# Fitting an antibody Fv to a BolA family regulator

The site on this bacterial BolA family transcriptional regulator posed a mixed chemical problem. Its helices set charged arginines and glutamates beside valine, tyrosine and methionine, while a neighbouring strand offered backbone hydrogen bonds. A binder had to cover the nonpolar surface without leaving polar groups buried and unpaired.

Target sequence: MYREPRGSVTRAGVNPEEMQKRIETAIPGASARVEGADRHFSAVVVAPAFEGRTRVEQHQMIYALFREEMASEEVHALALRTCTPAEREKETQNVAGHP

Starting Fv: VH: QVQLQQSGPGLVKPSGTLSLTCAVSGASITSGYLWSWVRQSPGRGLEWIGGILDAEDTYYSPSLKSRVTMSVDQPKNQFSLHLTSVTAADTAVYYCARLTQATGYWGQGTLVTVSS VL: DIQLTQSPSSLSVSVGDRVTITCRASQAINDNLAWYQQKPGKAPKLLLYAADKLKSGVPSRFSGSGSGTDFTLTISSLQPEDFATYYCQHDGSRYFFGGGTKVEIK

Co-folded model of the target and the binder:
Amino acid sequence: MYREPRGSVTRAGVNPEEMQKRIETAIPGASARVEGADRHFSAVVVAPAFEGRTRVEQHQMIYALFREEMASEEVHALALRTCTPAEREKETQNVAGHP
Amino acid sequence: QVQLQQSGPGLVKPSGTLSLTCAVSGASITSGYLWSWVRQSPGRGLEWIGGILDAEDTYYSPSLKSRVTMSVDQPKNQFSLHLTSVTAADTAVYYCARLTQATGYWGQGTLVTVSS
Amino acid sequence: DIQLTQSPSSLSVSVGDRVTITCRASQAINDNLAWYQQKPGKAPKLLLYAADKLKSGVPSRFSGSGSGTDFTLTISSLQPEDFATYYCQHDGSRYFFGGGTKVEIK
């Protein structure tokens, strides 16, 4: 009979690495950086899948991945920054091109 | 715990402006959530008015967008509703809310009456 | 924009009855649907999210089903505290509510 070693996480643990993996697995082409602890997290997500979507729609795509943890308060706060690759490139060009 | 506390006058004259403020504790209004206003009048049920995302992006119901603005006072962690050119049809209980896909935090509600 | 049509608009029922409320979306919304309960003088209370997931503390007599465009809230055996108005809500882009279903004592 298989037994979990002492120190293994046997229940859903919410941590930045697992959250990043969940986002990048579920959203095609996504690059995510997640930081935080103690039920308070932030994420920056860049994905081509966000093209043609409003900012609210982009955020809801990410929140949908964490519905259970938000319902249980394991994720108490999840601050989001989302953009498409084109939006990120445009912001870089606008800053560099300032008159 | 996230808590939403509303303030603002409960009586507005026709053609005037309805103005309400929601003070948020337990969460930052720049947290990536859509901070919303919802109203409820007899015979209409719940009506989402609009919301503001990250203190800058606004989303308004198509039926109200010509008369609605929303704003944020970020130092006070508050967001506000302004509805212009009000008529008796705008008489309702107004709620602020954070309506995420697995949680719903609501203010206490404010009855606003539009009457001469 | 997404429109939600609830039916029926009201029900007259007795304690112990099975109650079924439907919500139809004007276009597919996957499982981005919530159900709320509201009692007079109170803010709405979330019952279900993601079409069929019970919020913590909600009794198991409440259940939800559906995906896409057609959704159902069921109360398997109505209790006295369940007389209220029920709303469906789309939460996938902006927030829209159905017209509500008032569940009243017969």

All structures and binding outcomes here came from a predictive model, with none measured. Residues are numbered sequentially along each chain, rather than by an antibody convention. Each variant was compared with the working design, the best one up to that point.

## Heavy-chain Gln101Leu and light-chain Asp91Asn

This variant scored far below the starting design. Heavy-chain Gln101 in CDR-H3 had hydrogen-bonded to the backbone of target Ala64, which a leucine side chain cannot do, while light-chain Asp91 had only grazed target Gln60. No reliable complex emerged, so the lost bond was only a possible cause.

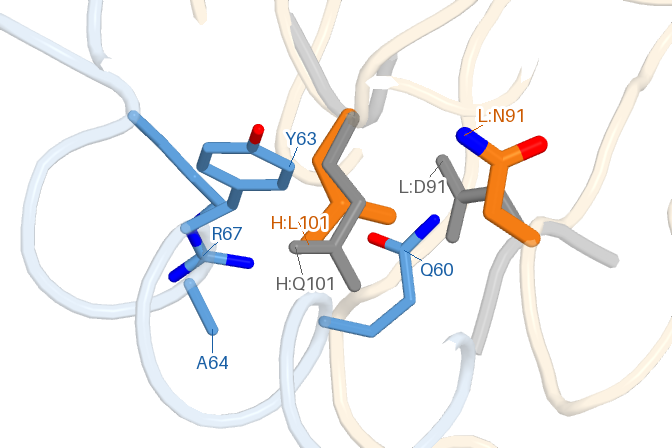
Heavy-chain Gln101Leu and light-chain Asp91Asn, with old side chains gray, new ones orange, and target Gln60, Ala64 and Arg67 blue. Throughout, dashed lines are the polar contacts of just the one model drawn; some don't hold up in repeat predictions, and the text doesn't count them.

## Heavy-chain Leu53His/Ala102Ile

By the model, these replacements made the Fv much less likely to bind. Heavy-chain Leu53 had rested against target Arg55, Val56 and His59, and heavy-chain Ala102 against target Arg67 and Ala71. A polar ring or a bulkier branch may have fitted poorly, but the model could not place the antibody confidently.

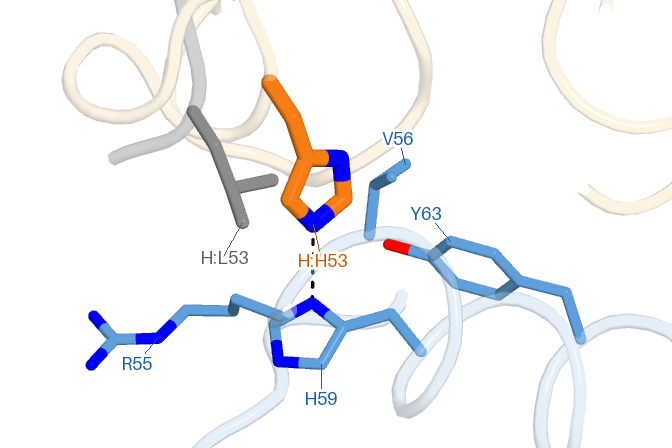
Heavy-chain Leu53His beside target Arg55, Val56 and His59.

## Heavy-chain Tyr59Ser and light-chain Arg94Tyr

This pair scored above the start and became the working design. Serine in CDR-H2 still touched target Val56 but gave up tyrosine's hydrogen bond to its backbone, and light-chain Tyr94 merely brushed target Thr54. In CDR-H1, heavy-chain Ser31 gained a backbone bond with target Leu78 while heavy-chain Gly32 lost its bonds, so the benefit may have been indirect.

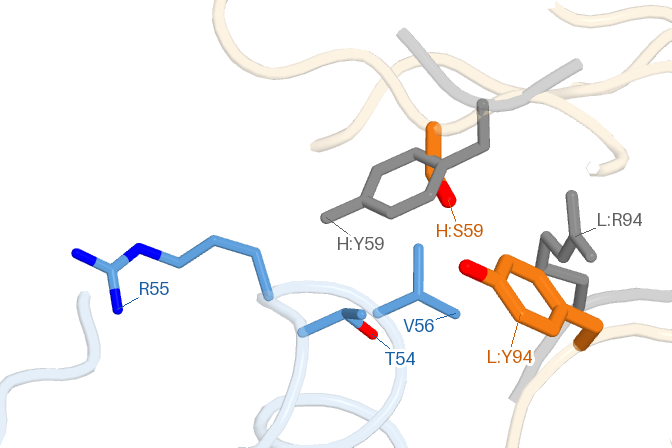
Heavy-chain Tyr59Ser and light-chain Arg94Tyr near target Thr54, Arg55 and Val56.

## Heavy-chain Ser31Asp and light-chain Lys53Asp

With both aspartates, the variant fell far below the working design. Heavy-chain Asp31 kept the backbone bond with target Leu78, but light-chain position 53 lost its faint contact with target Glu68. Putting an acid near that glutamate plausibly turned attraction into repulsion.

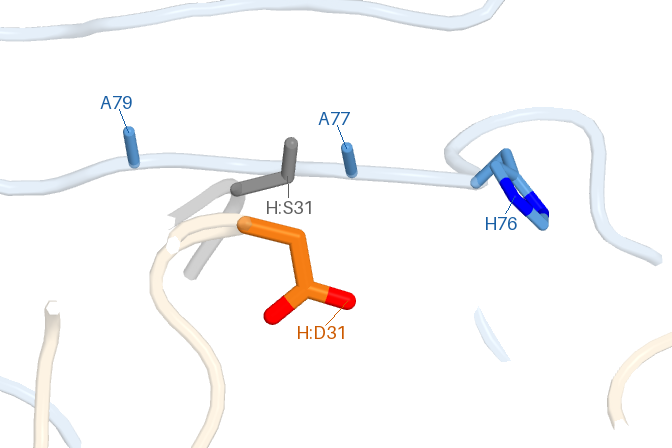
Heavy-chain Ser31Asp with target His76, Ala77 and Ala79.

## Heavy-chain Gly32Ala and light-chain Tyr95His

The model judged this variant less likely to bind. Alanine made closer contact with target Ala77 and Leu78, whereas histidine in CDR-L3 lost tyrosine's hydrogen bond to target Gln60. The shorter ring may have cost more than the added methyl group returned.

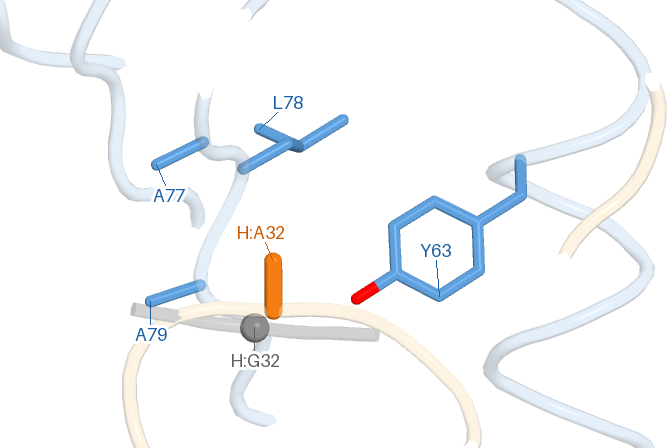
Heavy-chain Gly32Ala near target Tyr63, Ala77 and Leu78.

## Heavy-chain Ala27Gly and light-chain Asp91Glu/Tyr95Arg

Together these scored far below the working design. Both light-chain positions lost hydrogen bonds to target Gln60, including one from the backbone of Asp91. Glycine gave up a marginal contact with target His76, and CDR-H1 lost bonds to target Val75 and Leu78, suggesting that both chains had loosened.

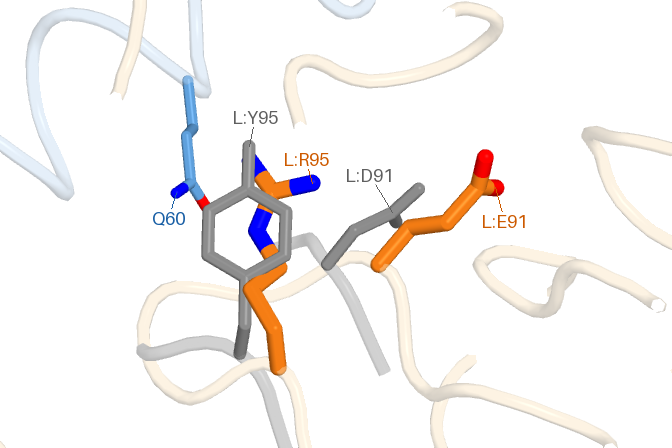
Light-chain Asp91Glu/Tyr95Arg around target Gln60.

## Heavy-chain Gly32Pro/Tyr33Glu/Tyr105Leu

Binding was predicted to be far less likely. Heavy-chain Tyr33 had covered target Tyr63, Met70, His76 and Ala77, and heavy-chain Tyr105 had hydrogen-bonded to target Glu73. Glutamate is a poor substitute for an aromatic surface, leucine lacks the hydroxyl, and proline restricts the backbone. No dependable structure showed which mattered.

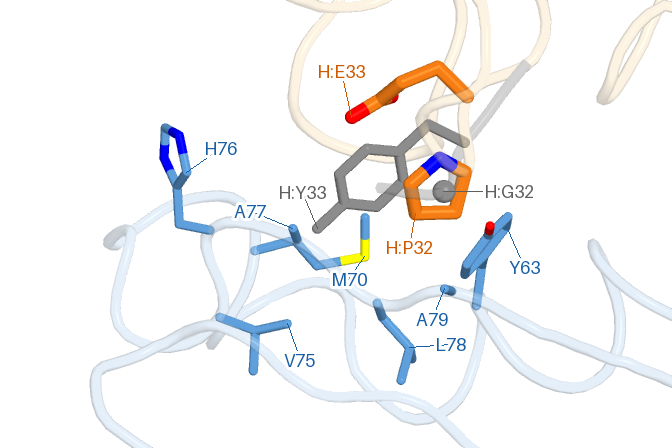
Heavy-chain Gly32Pro/Tyr33Glu with target Tyr63, Met70, His76 and Ala77.

## Light-chain Asp91Phe/Tyr94Arg

This variant scored above the working design and replaced it. Phenylalanine lay against target Gln60, where aspartate had offered a backbone hydrogen bond, and the restored light-chain Arg94 made no lasting contact. Trading a charge for nonpolar surface may have helped, although CDR-H1 also recovered its original backbone bonds.

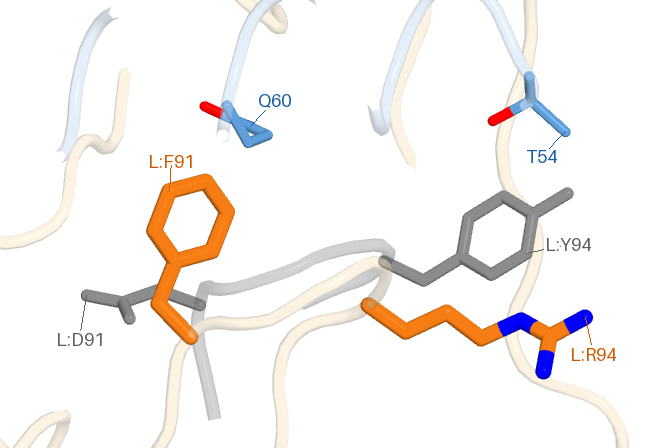
Light-chain Asp91Phe/Tyr94Arg with target Thr54 and Gln60.

## Heavy-chain Ala102Leu/Gly104Thr and light-chain Asp31Asn

These replacements left the Fv far less likely to bind, by the model. Neutral asparagine could not preserve the salt bridge from light-chain Asp31 to target Arg67, and leucine may have crowded that same arginine. Heavy-chain Gly104 had made no consistent contact. The predicted complex was too uncertain to test these ideas.

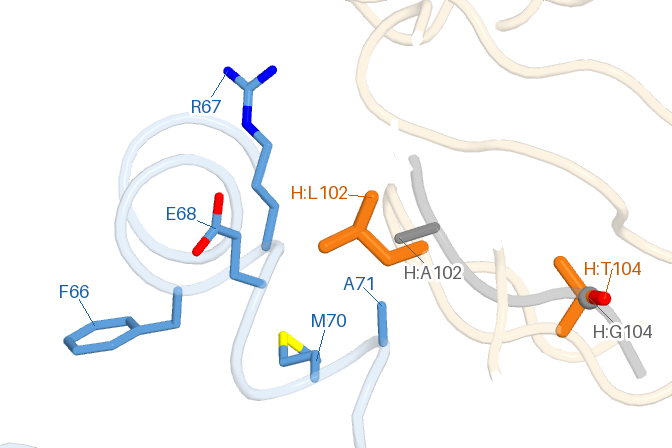
Heavy-chain Ala102Leu/Gly104Thr near target Arg67, Met70 and Ala71.

## Heavy-chain Gly32Met and light-chain Phe91Val

The combination scored below the working design. With methionine, the backbone bonds from heavy-chain position 32 to target His59 and Tyr63 disappeared, perhaps because the loop moved to accommodate a side chain. The small valine scarcely reached target Gln60.

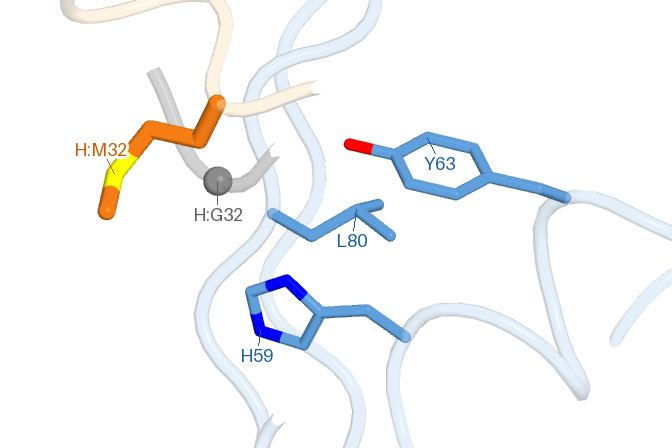
Heavy-chain Gly32Met beside target His59, Tyr63 and Leu80.

## Heavy-chain Leu53Phe and light-chain Tyr95Arg

The model rated this pair much less likely to bind and found no trustworthy arrangement for it. Phenylalanine, like histidine earlier, may have been too bulky beside target Arg55, Val56 and His59. Arginine added charge where tyrosine had lightly touched target Gln60.

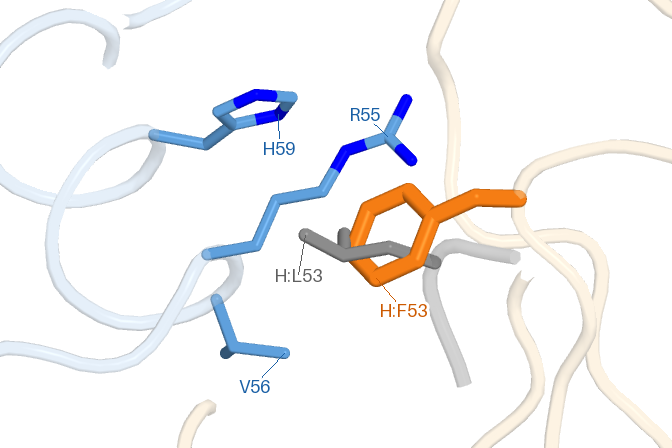
Heavy-chain Leu53Phe with target Arg55, Val56 and His59.

## Heavy-chain Leu34Ile and light-chain Lys53Ile/Phe91Ile

The isoleucine variant scored below the working design. Heavy-chain Ile34 kept contact with target Val56 and added Gln60, but light-chain Ile91 only skimmed that glutamine. Light-chain Ile53 lost lysine's salt bridge to target Glu68, a plausible cost on this charged helix.

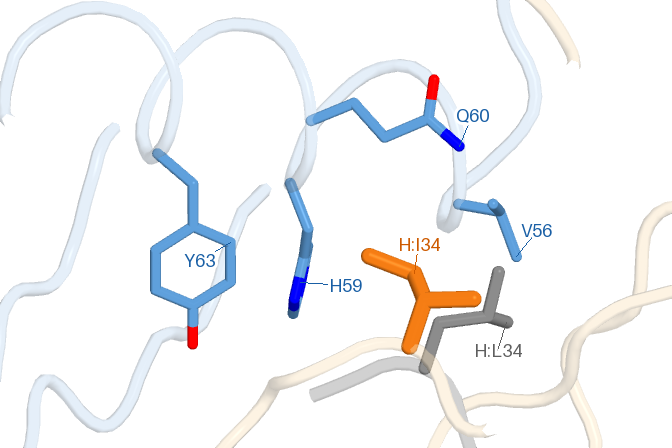
Heavy-chain Leu34Ile near target Val56, His59 and Gln60.

## Heavy-chain Ser31Thr/Leu34Thr and light-chain Ser93Ile

This set landed far below the working design. Heavy-chain Thr31 lost the backbone bond with target Leu80, possibly because its branch disturbed pairing with the strand. Heavy-chain Thr34 and light-chain Ile93 still met target Val56 and Glu57, respectively, so the contacts did not fully explain the drop.

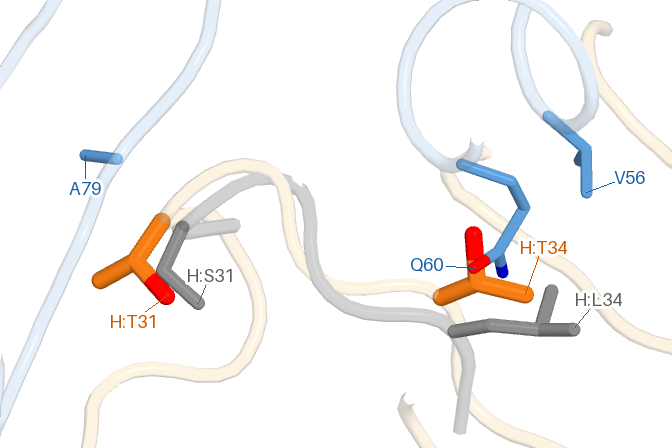
Heavy-chain Ser31Thr/Leu34Thr with target Val56, Gln60 and Ala79.

## Heavy-chain Leu53Thr/Asp57Glu and light-chain Phe91Leu

By the model, this variant was more likely to bind, and all its replacements were carried forward. Threonine eased away from target Val56 and His59, glutamate stayed against target Arg55, and leucine only grazed target Gln60. Meanwhile heavy-chain Ser31 traded its backbone bond with target Leu80 for bonds with Leu78 and Ala79. Less bulk may have let CDR-H1 settle differently along the strand.

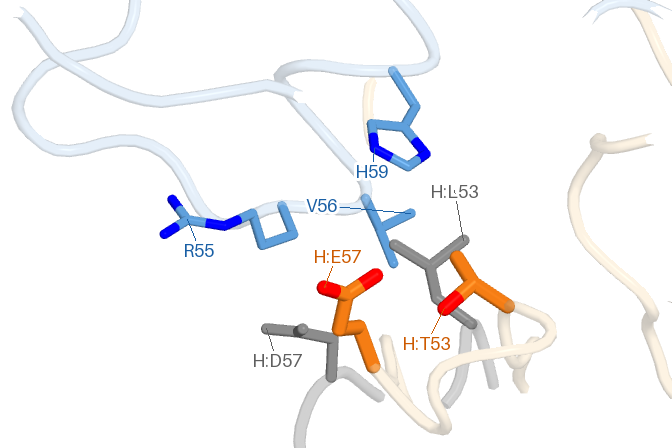
Heavy-chain Leu53Thr/Asp57Glu beside target Arg55, Val56 and His59.

## Heavy-chain Thr53Leu/Glu57Asp

Reversing the heavy-chain pair scored below the working design. Leucine regained contact with target Arg55, Val56 and His59, and aspartate still met Arg55, but light-chain Tyr49 lost its hydrogen bond to target Glu68. Because light-chain Leu91 remained, the comparison supported threonine and glutamate as a pair, without separating them.

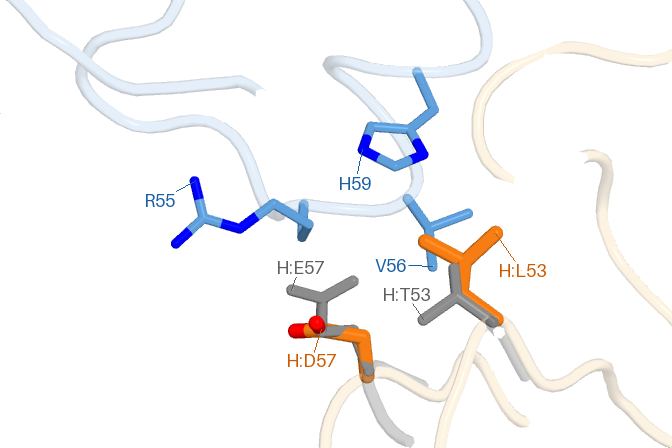
Heavy-chain Thr53Leu/Glu57Asp beside target Arg55, Val56 and His59.

## Heavy-chain Tyr105Asn and light-chain Asp31Trp

The prediction made this variant far less likely to bind. The shorter asparagine lost the hydrogen bond to target Glu73, and tryptophan replaced the salt bridge to target Arg67 with a glancing contact. A new hydrogen bond from light-chain Asn32 to that arginine apparently could not compensate.

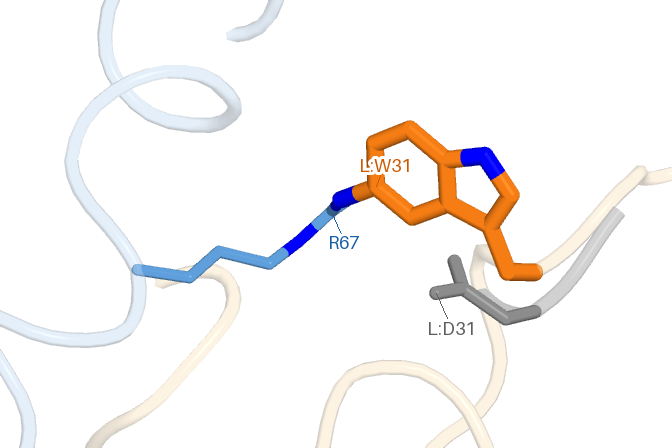
Light-chain Asp31Trp next to target Arg67.

## The final design and what the target favored

The best design carried heavy-chain Leu53Thr/Asp57Glu/Tyr59Ser and light-chain Asp91Leu. It scored far above the start, with a confidently predicted interface.

Final Fv: VH: QVQLQQSGPGLVKPSGTLSLTCAVSGASITSGYLWSWVRQSPGRGLEWIGGITDAEETSYSPSLKSRVTMSVDQPKNQFSLHLTSVTAADTAVYYCARLTQATGYWGQGTLVTVSS VL: DIQLTQSPSSLSVSVGDRVTITCRASQAINDNLAWYQQKPGKAPKLLLYAADKLKSGVPSRFSGSGSGTDFTLTISSLQPEDFATYYCQHLGSRYFFGGGTKVEIK

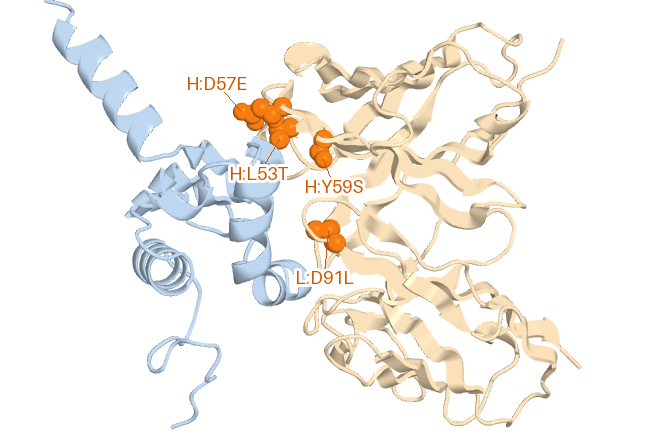
The final complex, with the target pale blue, the binder pale orange and side chains that differ from the start as orange spheres.

The predictions favored an aromatic heavy-chain Tyr33 over target Tyr63 and Met70, with small heavy-chain Ser31 and Gly32 beside the strand. They also favored complementary partners for the target's charges: light-chain Asp31 for Arg67, light-chain Lys53 and Tyr49 for Glu68, and heavy-chain Tyr105 for Glu73. Heavy-chain Gln101 and Ala102 supplied a polar amide and a small side chain at target Arg67.

Near target Arg55 and Val56, the model preferred compact heavy-chain Thr53 together with acidic Glu57, and it accepted nonpolar light-chain Leu91 beside target Gln60. Since replacements always came in groups, single-position preferences remained inferences. Within that limit, the predictions argued against rings at heavy-chain position 53, added bulk at heavy-chain positions 31, 32 and 102, replacing light-chain Tyr95, and removing the partners of the target's charged residues.